Engineer: The target is a winged helix-turn-helix transcriptional regulator from the DPANN group: MAKIDQVIEQIKVILTRDTRGLTIQELSEKTKVSRITAAMALMKLDGAGLIDVRVIGNCKLHYLKSNYPPTENKDFLGIPEM

The starting antibody Fv, numbered sequentially along each chain, is: VH: QVQLQESGPGLVKPSETLSLTCTVSGFSDNLWIFHWVRQAPGKGLEWLGVIAFNLNTYYNTPFTSRLTISVDTSKNQFSLKLSSVTAADTAVYYCAREHYGGLLHWGQGTLVTVSS VL: EIVLTQSPDFQSVTPKEKVTITCRASQSVSHDLHWYQQKPDQSPKLLIKHGSELLSGIPSRFSGSGSGTDFTLTINSLEAEDAATYYCQQTLLESGTFGQGTKLEIK

The predicted pose of the binder on its target:
């Protein structure tokens, strides 16, 4: 079962929908998985260079990087090339 | 500004496949999310499914066996195919763009009638 | 499957009065709930996203509140142009389901 991969894909879309920066707790609530599972998914995204983390006050906020997905094309649909 | 327009046949015979295209124009974005939503005459909104920039598709449960949503980036289009239609599939079909949450941009809708 | 139940289904309202519409989710949707207005023969129009975020160009008499399972749309001084059907929608976990709708009419 590729549950962690599913959570990774969910987080990518969630961070596209909501650009204010989200905590691990908020991502855990939105994905309906444990904080540990959400943290593991974020660690994989961070290791792949796909997210930024900002510390503001007592919160760690997670964002998609500004040029994610990695694509050369600015076409309307911007489909990532594999 | 983003504009969406649904196109396709207005009449489809029972048991056949309903096929619609949504043509999108305006400022392009890498991180897009598009939905299909329908509304039977006199009824409420019914969500059909979504396709996102990572090419993942997700369908409302009643439609998982009959619905396909796809994209053609060369034409700035995304498409809906609904197989084995019946009169219950008669509705206005909308495509819509989700932008930073919520469906901000909607097409005008196209009526599809399923009839012999 | 997450089911959204709106209350009331229908309401006839006097102009300038306060109107409250509720949307209850069968399980938590966090703040991923959005409100739409639809007038006859028109596409839906997004009013409020993420429970409480009012869209640009929407009159300030509209507001939204709630999170989790219980959400409220409020119109603080109903105007004649507000006669329409209102829908809530949740977008949690690769879903996008709508409530059944609430029709508002002017007395």
């Amino acid at each position: 079962m590729a549950k962690i991969d599913q959570v990774i894909e969910q987080i990518k879309v969630i961070l596209t929908r909501d650009t204010r920066g989200l905590t691990i707790q908020e991502l855990s609530e939105k994905t309906k998985v444990s904080r540990i599972t959400a943290a593991m998914a974020l660690m994989k995204l961070d290791g792949a260079g796909l997210i930024d983390v900002r510390v503001i006050g007592n919160c760690k906020l997670h964002y998609l990087k500004s040029n994610y997905p990695p694509t050369e094309n600015k076409d309307f649909l911007g489909i990532p090339e594999m | 500004q983003v504009q969406l327009q649904e196109s396709g046949p207005g009449l489809v015979k029972p048991s056949e496949t309903l096929s619609l295209t949504c043509t999108v124009s305006g400022f392009s974005d890498n991180l897009w999310i598009f939905h299909w939503v329908r509304q039977a005459p006199g009824k409420g909104l019914e969500w059909l499914g979504v396709i996102a920039f990572n090419l993942n598709t997700y369908y409302n449960t009643p439609f998982t066996s009959r619905l396909t949503i796809s994209v053609d980036t060369s034409k700035n289009q995304f498409s809906l195919k609904l197989s084995s239609v019946t009169a219950a599939d008669t509705a206005v079909y909308y495509c819509a763009r989700e932008h930073y949450g919520g469906l901000l941009h909607w097409g005008q809708g196209t009526l599809v009638t399923v009839s012999s | 499957e997450i089911v959204l139940t709106q209350s009331p289904d229908f309401q006839s309202v006097t102009p300038k009065e306060k109107v409250t519409i509720t949307c209850r989710a069968s399980q938590s949707v966090s703040h991923d709930l959005h409100w739409y207005q639809q007038k006859p023969d028109q596409s839906p129009k997004l009013l409020i996203k993420h429970g409480s975020e009012l869209l640009s160009g929407i009159p300030s008499r509209f507001s939204g509140s709630g999170s989790g399972t219980d959400f409220t749309l409020t119109i603080n001084s109903l105007e004649a142009e507000d006669a329409a059907t209102y829908y809530c929608q949740q977008t949690l976990l690769e879903s996008g389901t709508f409530g059944q709708g609430t029709k508002l009419e002017i007395k």

Analyst: All structures and binding effects here are computed rather than measured, and may be mistaken.

Engineer: VH Asp29 grazes target Phe76 and Leu77, while VH Phe53 rests against target Lys12, Thr16 and Tyr68. Is VH Asp29Phe + Phe53Tyr bad news for binding?

Analyst: Yes, the prediction is bad news. No reliable pose emerges, so contacts cannot explain why.

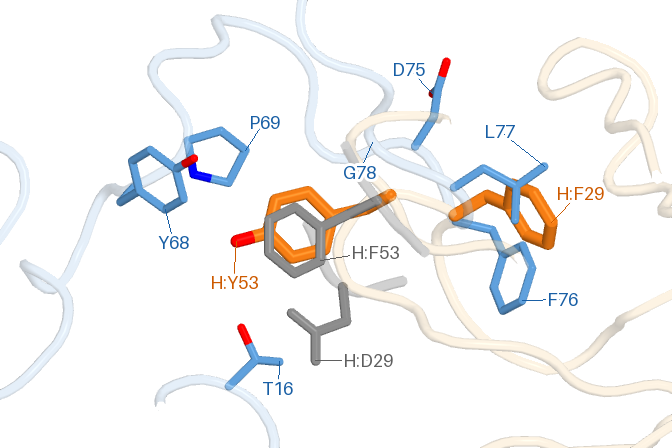
VH Asp29Phe + Phe53Tyr on the earlier pose, with old side chains gray, new ones orange, and target residues including Thr16, Tyr68 and Phe76 blue. In every panel, a dashed line is a polar contact in that particular model; the description keeps to bonds found in a majority of the models.

Engineer: Explain what VH Asn30Ser + Asn56Lys + VL Leu92Asp does to binding. The old residues respectively touch target Pro69, skim Glu9 and lean on Lys30.

Analyst: It leaves predicted binding about unchanged, so the incumbent stays. In a shifted pose, VL Asp92 hydrogen-bonds through its backbone to target Arg17, while VH Asn54 loses its bond to target Glu9. Gains and losses may cancel.

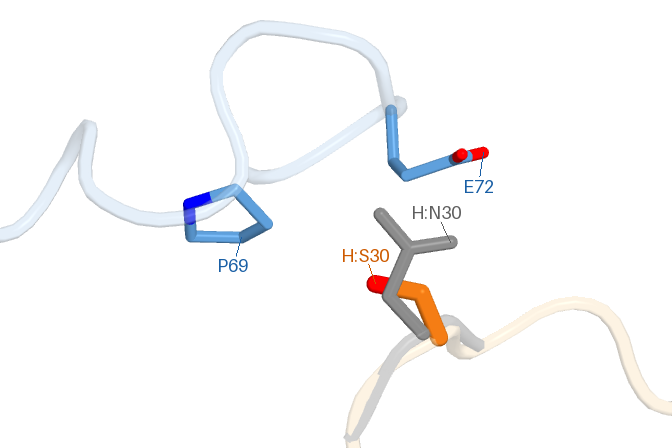
VH Asn30Ser in the variant's pose, beside target Pro69 and Glu72.

Engineer: VH Asn30 touches target Pro69, VH Leu55 has no lasting contact, and VL Ser30 brushes target Lys30. Is VH Asn30Ser + Leu55Gly + VL Ser30His a stronger binder?

Analyst: No, it is predicted to be weaker. Its pose is uncertain, leaving the cause open.

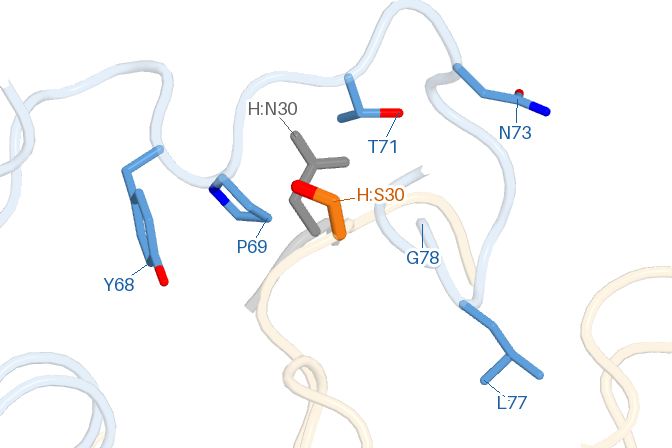
VH Asn30Ser on the earlier pose, near target Tyr68 and Pro69.

Engineer: VH Tyr100 lies against target Thr19, and the VL Ser28 backbone hydrogen-bonds to target Lys32. Predict the outcome of VH Tyr100Asn + VL Ser28Gln on complex formation.

Analyst: Complex formation is predicted to be favoured, making this the incumbent. VH Asn100 only skims target Thr16, Arg17 and Thr19, and VL Gln28 grazes target Lys32. These lighter contacts don't explain the gain.

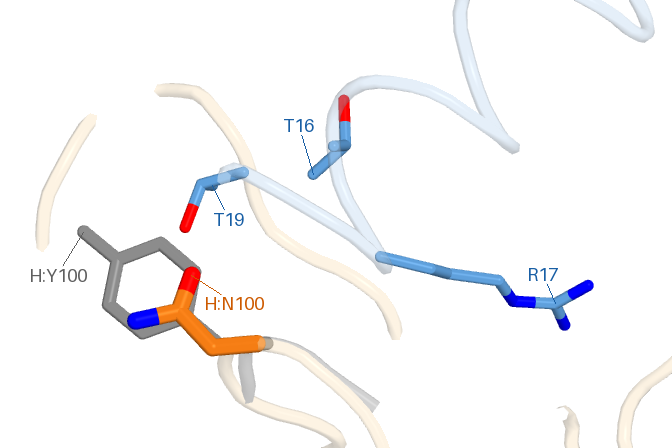
VH Tyr100Asn beside target Thr16, Arg17 and Thr19.

Engineer: VH Ala52 sits against target Val13, and VH Asn100 has those light contacts. Is VH Ala52Gln + Asn100Arg a weaker or stronger partner?

Analyst: Far stronger, the prediction suggests, and it becomes the incumbent. VH Gln52 keeps the Val13 contact, and VH Arg100 settles against target Thr19. Arginine's reach may help, as may its charge near target Asp18, but neither mutation is tested alone.

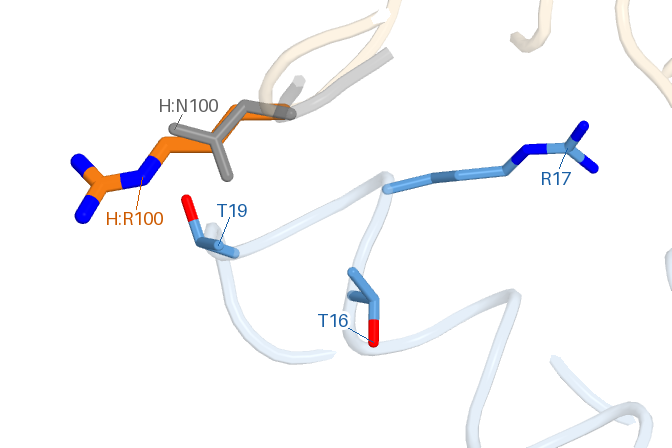
VH Asn100Arg beside target Thr16, Arg17 and Thr19.

Engineer: VH Gly26 grazes target Ile79, VH Phe53 covers target Val13 and Thr16, and VL Glu53 lies near the similarly charged target Asp18. Is VH Gly26His + Phe53His + VL Glu53Trp bad news?

Analyst: Yes, very bad news for predicted binding. The antibody docks differently, with VL Trp53 against target Thr19 and Arg20, VH His26 free, and VH His53 scarcely reaching target Val13. Polar histidine may replace phenylalanine poorly on this helix.

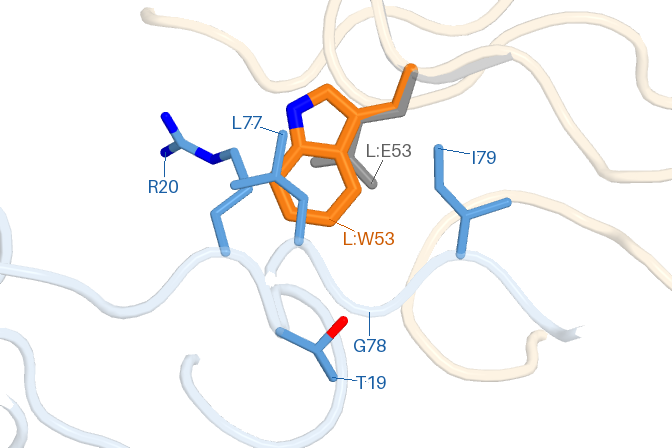
VL Glu53Trp in the variant's pose, near target Thr19 and Arg20.

Engineer: VL His50 touches target Asp18 and hydrogen-bonds to Arg17's backbone. VL Leu93 nestles against target Gln10, Lys30 and Thr31, its backbone bonding to Arg17. Explain what VL His50Asn + Leu93His does.

Analyst: It greatly impairs predicted binding. The pose shifts, VL Asn50 only brushes target Arg17, and VL His93 has no lasting contact. Losing both hydrogen bonds and the leucine's packing probably contributes.

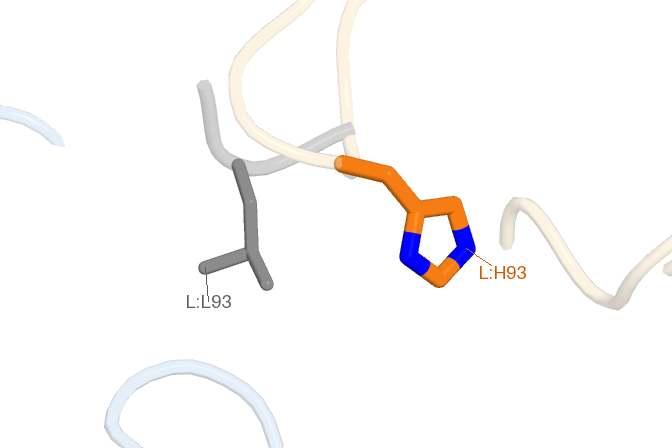
VL Leu93His in the variant's pose, with no target residue close enough to draw.

Engineer: VL His31 skims target Arg20 and Lys30, while VL His50 holds target Arg17 and Asp18. Is VL His31Trp + His50Tyr a stronger binder?

Analyst: No, it is modelled as weaker. VL Trp31 hydrogen-bonds to target Asp18 and spreads over Arg20, Leu22, Glu26 and Lys30, and VL Tyr50 keeps the bond to target Arg17. However, VL Leu93 loses its own Arg17 bond, which may help outweigh the added packing.

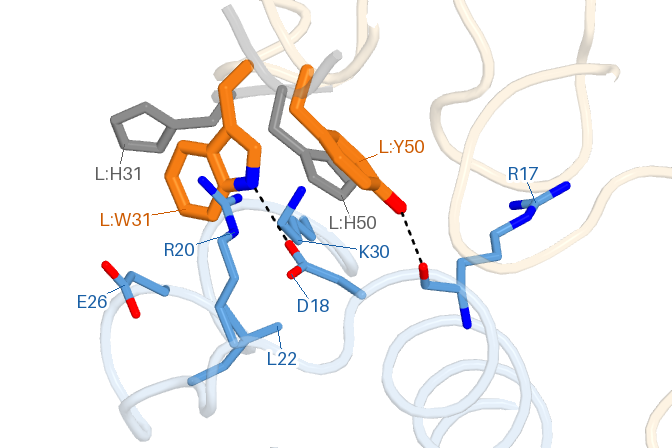
VL His31Trp + His50Tyr among target Arg17, Asp18, Arg20 and Lys30.

Engineer: VH Leu31 leans on target Tyr68, and VL Leu92 on target Lys30. Predict the outcome of VH Leu31Val + VL Leu92Arg on complex formation.

Analyst: It is predicted to be strongly disfavoured. In a different pose, VH Val31 meets target Arg20 and VL Arg92 finds no steady partner. Valine may be too short for its old site, and target Lys30 may repel arginine.

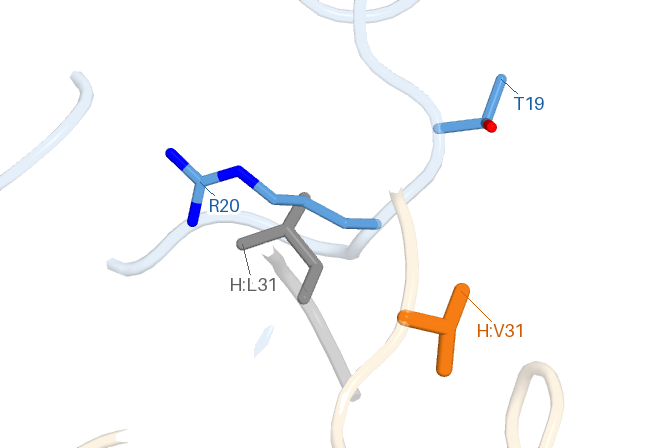
VH Leu31Val in the variant's pose, beside target Thr19 and Arg20.

Engineer: VH Phe53 covers target Val13 and Thr16, and VL Glu53 neighbours target Asp18. Is VH Phe53Ser + VL Glu53Trp a weaker or stronger partner?

Analyst: Far weaker, by prediction. The antibody reorients, with VL Trp53 on target Arg20 and Phe76, and VH Ser53 just reaching target Val13. Losing phenylalanine may cost hydrophobic packing, but the VH His53 variant also carries this tryptophan, so either could be responsible.

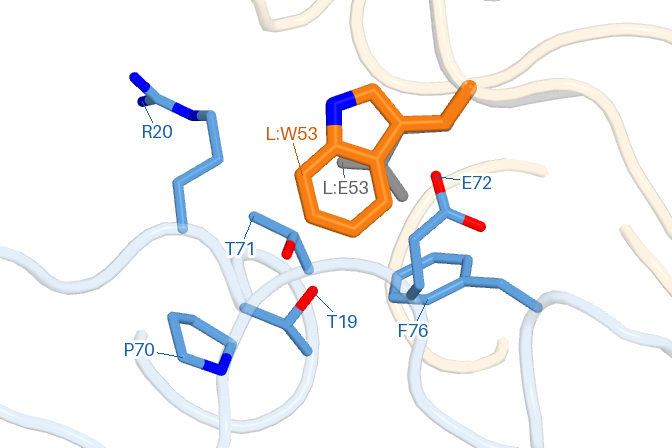
VL Glu53Trp in the variant's pose, near target Arg20 and Phe76.

Engineer: VL Leu93 contacts target Gln10, Arg17, Lys30 and Thr31, and VL Glu94 hydrogen-bonds to target Gln10. Is VL Leu93Asn + Glu94Tyr bad news?

Analyst: Yes, predicted binding falls. The pose shifts and VL Tyr94 meets target Val13, but VL Asn93 disengages. A small polar side chain probably cannot replace leucine against these helices.

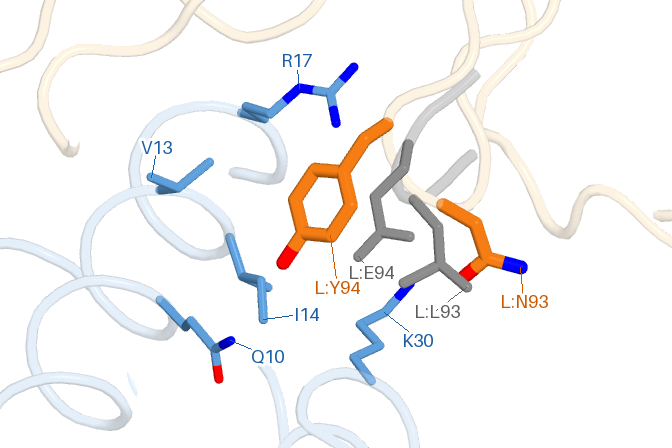
VL Leu93Asn + Glu94Tyr in the variant's pose, near target Gln10, Val13 and Arg17.

Engineer: VH Arg100 touches target Thr19, VH Gly101 bonds backbone to backbone with target Arg17, and VL Leu92 meets target Lys30. Explain what VH Arg100Phe + Gly101Asp + VL Leu92Phe does.

Analyst: It severely impairs predicted binding, and no dependable pose emerges. Replacing glycine might disturb the close backbone pairing, but that is conjecture.

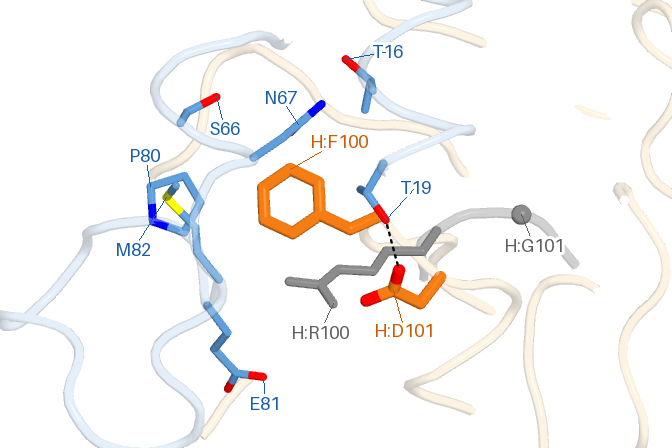
VH Arg100Phe + Gly101Asp with target residues including Thr16 and Thr19.

Engineer: VH Leu31 rests on target Tyr68, and VL Asp32 forms a salt bridge with target Lys30, close to Asp18. Is VH Leu31Ser + VL Asp32Tyr a stronger binder?

Analyst: No, it is expected to be weaker. In another pose, VH Ser31 touches target Arg20, and VL Tyr32 hydrogen-bonds to target Asp52 and Val53's backbone. The lost packing and salt bridge may have anchored the incumbent's orientation.

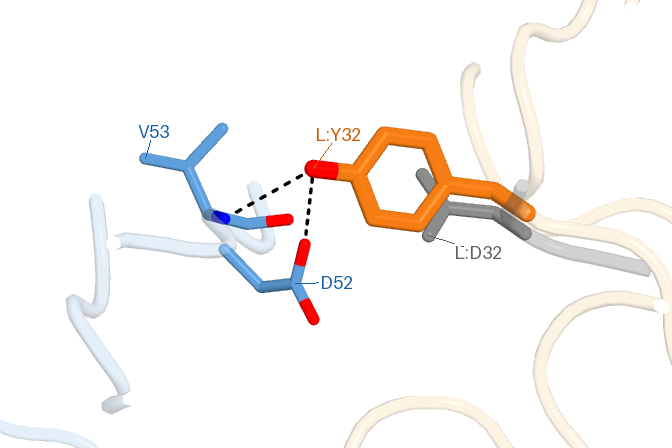
VL Asp32Tyr in the variant's pose, beside target Asp52 and Val53.

Engineer: Predict the outcome of VH Asn30Ser + Arg100Gly + VL Glu94Tyr. The old residues respectively graze the target's Pro69 loop, touch its Thr19 and hydrogen-bond to its Gln10.

Analyst: Complex formation is predicted to be strongly disfavoured. In a shifted pose, VH Ser30 brushes target Leu77 and Gly78, VH Gly100 pairs with target Thr16's backbone, and VL Tyr94 keeps the Gln10 bond. Losing arginine's packing and loosening its loop may be costly.

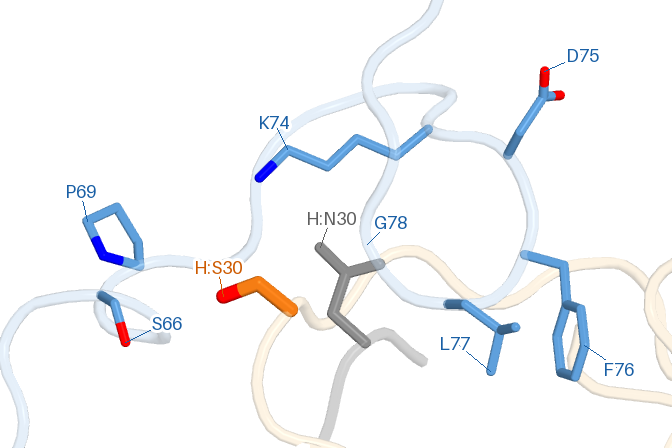
VH Asn30Ser near target Pro69, Leu77 and Gly78.

Engineer: VH Asn54 skims target Glu9 and Val13, while VL Leu93 holds target Gln10, Arg17, Lys30 and Thr31. Is VH Asn54Phe + VL Leu93Gln a weaker or stronger partner?

Analyst: Much weaker, as modelled. The pose shifts and VH Phe54 meets target Lys12, but VL Gln93 only grazes leucine's former partners. This again suggests that VL position 93 needs a nonpolar side chain.

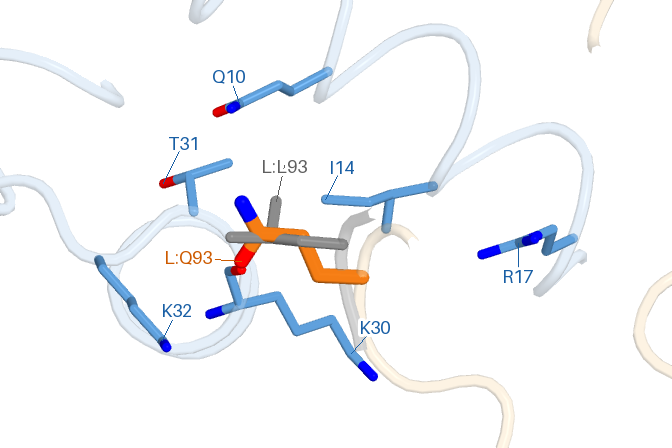
VL Leu93Gln among target Gln10, Arg17, Lys30 and Thr31.

Engineer: VH Phe27 rests on target Leu77, VH Asn30 grazes the target's Pro69 loop, and VL Thr91's backbone bonds to target Arg17. Is VH Phe27Trp + Asn30Ser + VL Thr91Ile bad news?

Analyst: No, it is good news for predicted binding, and becomes the incumbent. VH Ser30 hydrogen-bonds to target Pro69's backbone and touches Pro70, while VH Trp27 and VL Ile91 make little contact. The pose shifts, bringing VH Leu31 onto target Leu64 and VL Leu93 onto target Val13, and VL Leu92 now supplies a backbone bond to target Arg17. This reseating may explain the gain. Serine alone cannot take the credit, since it also appears in unchanged and weaker variants.

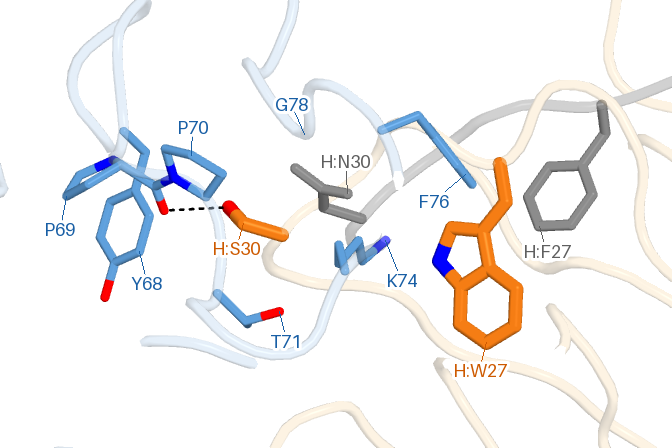
VH Phe27Trp + Asn30Ser near target Pro69, Pro70 and Phe76.

Engineer: Which design is best overall?

Analyst: The incumbent, carrying VH Phe27Trp + Asn30Ser + Ala52Gln + Tyr100Arg and VL Ser28Gln + Thr91Ile. It has a confidently modelled interface and is predicted to bind far better than the start: VH: QVQLQESGPGLVKPSETLSLTCTVSGWSDSLWIFHWVRQAPGKGLEWLGVIQFNLNTYYNTPFTSRLTISVDTSKNQFSLKLSSVTAADTAVYYCAREHRGGLLHWGQGTLVTVSS VL: EIVLTQSPDFQSVTPKEKVTITCRASQQVSHDLHWYQQKPDQSPKLLIKHGSELLSGIPSRFSGSGSGTDFTLTINSLEAEDAATYYCQQILLESGTFGQGTKLEIK

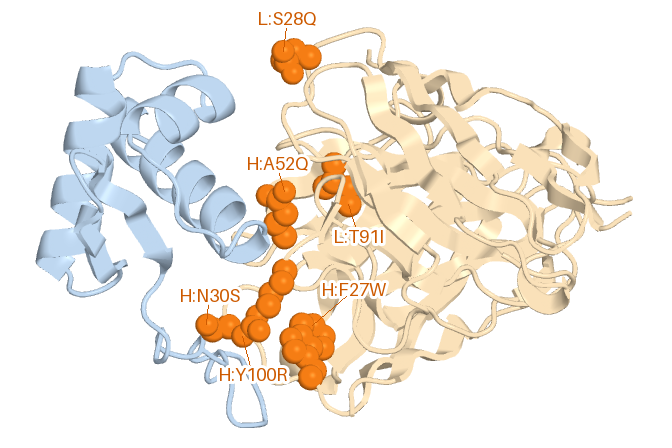
The final complex, with the target pale blue, the binder pale orange and mutated side chains as orange spheres.

Engineer: What does this target want from a binder?

Analyst: The predictions favour surrounding target Arg17, with a salt bridge from VH Glu98 and hydrogen bonds from VL His50 and the backbones of VH Gly101 and VL Leu92. They also favour hydrophobic side chains along the adjoining helix: VH Leu31 on target Thr16 and nearby Leu64 and Tyr68, VH Phe53 on target Lys12 and Val13, and VL Leu93 on target Gln10, Val13 and Ile14.

Around these, they favour long side chains at VH Arg100 and Gln52, reaching target Thr19 and Val13, and acidic VL Asp32 opposite target Lys30. Small polar VH Ser30 and Asn54 supply hydrogen bonds to target Pro69 and Glu9.

They argue against polar replacements for VH Phe53 or VL Leu93, shortening VH Leu31, replacing VH Arg100 or Gly101, and putting a positive charge at VL position 92, though each lesson comes from combined mutations. Added aromatic contacts tend not to improve predicted binding when existing anchors are lost.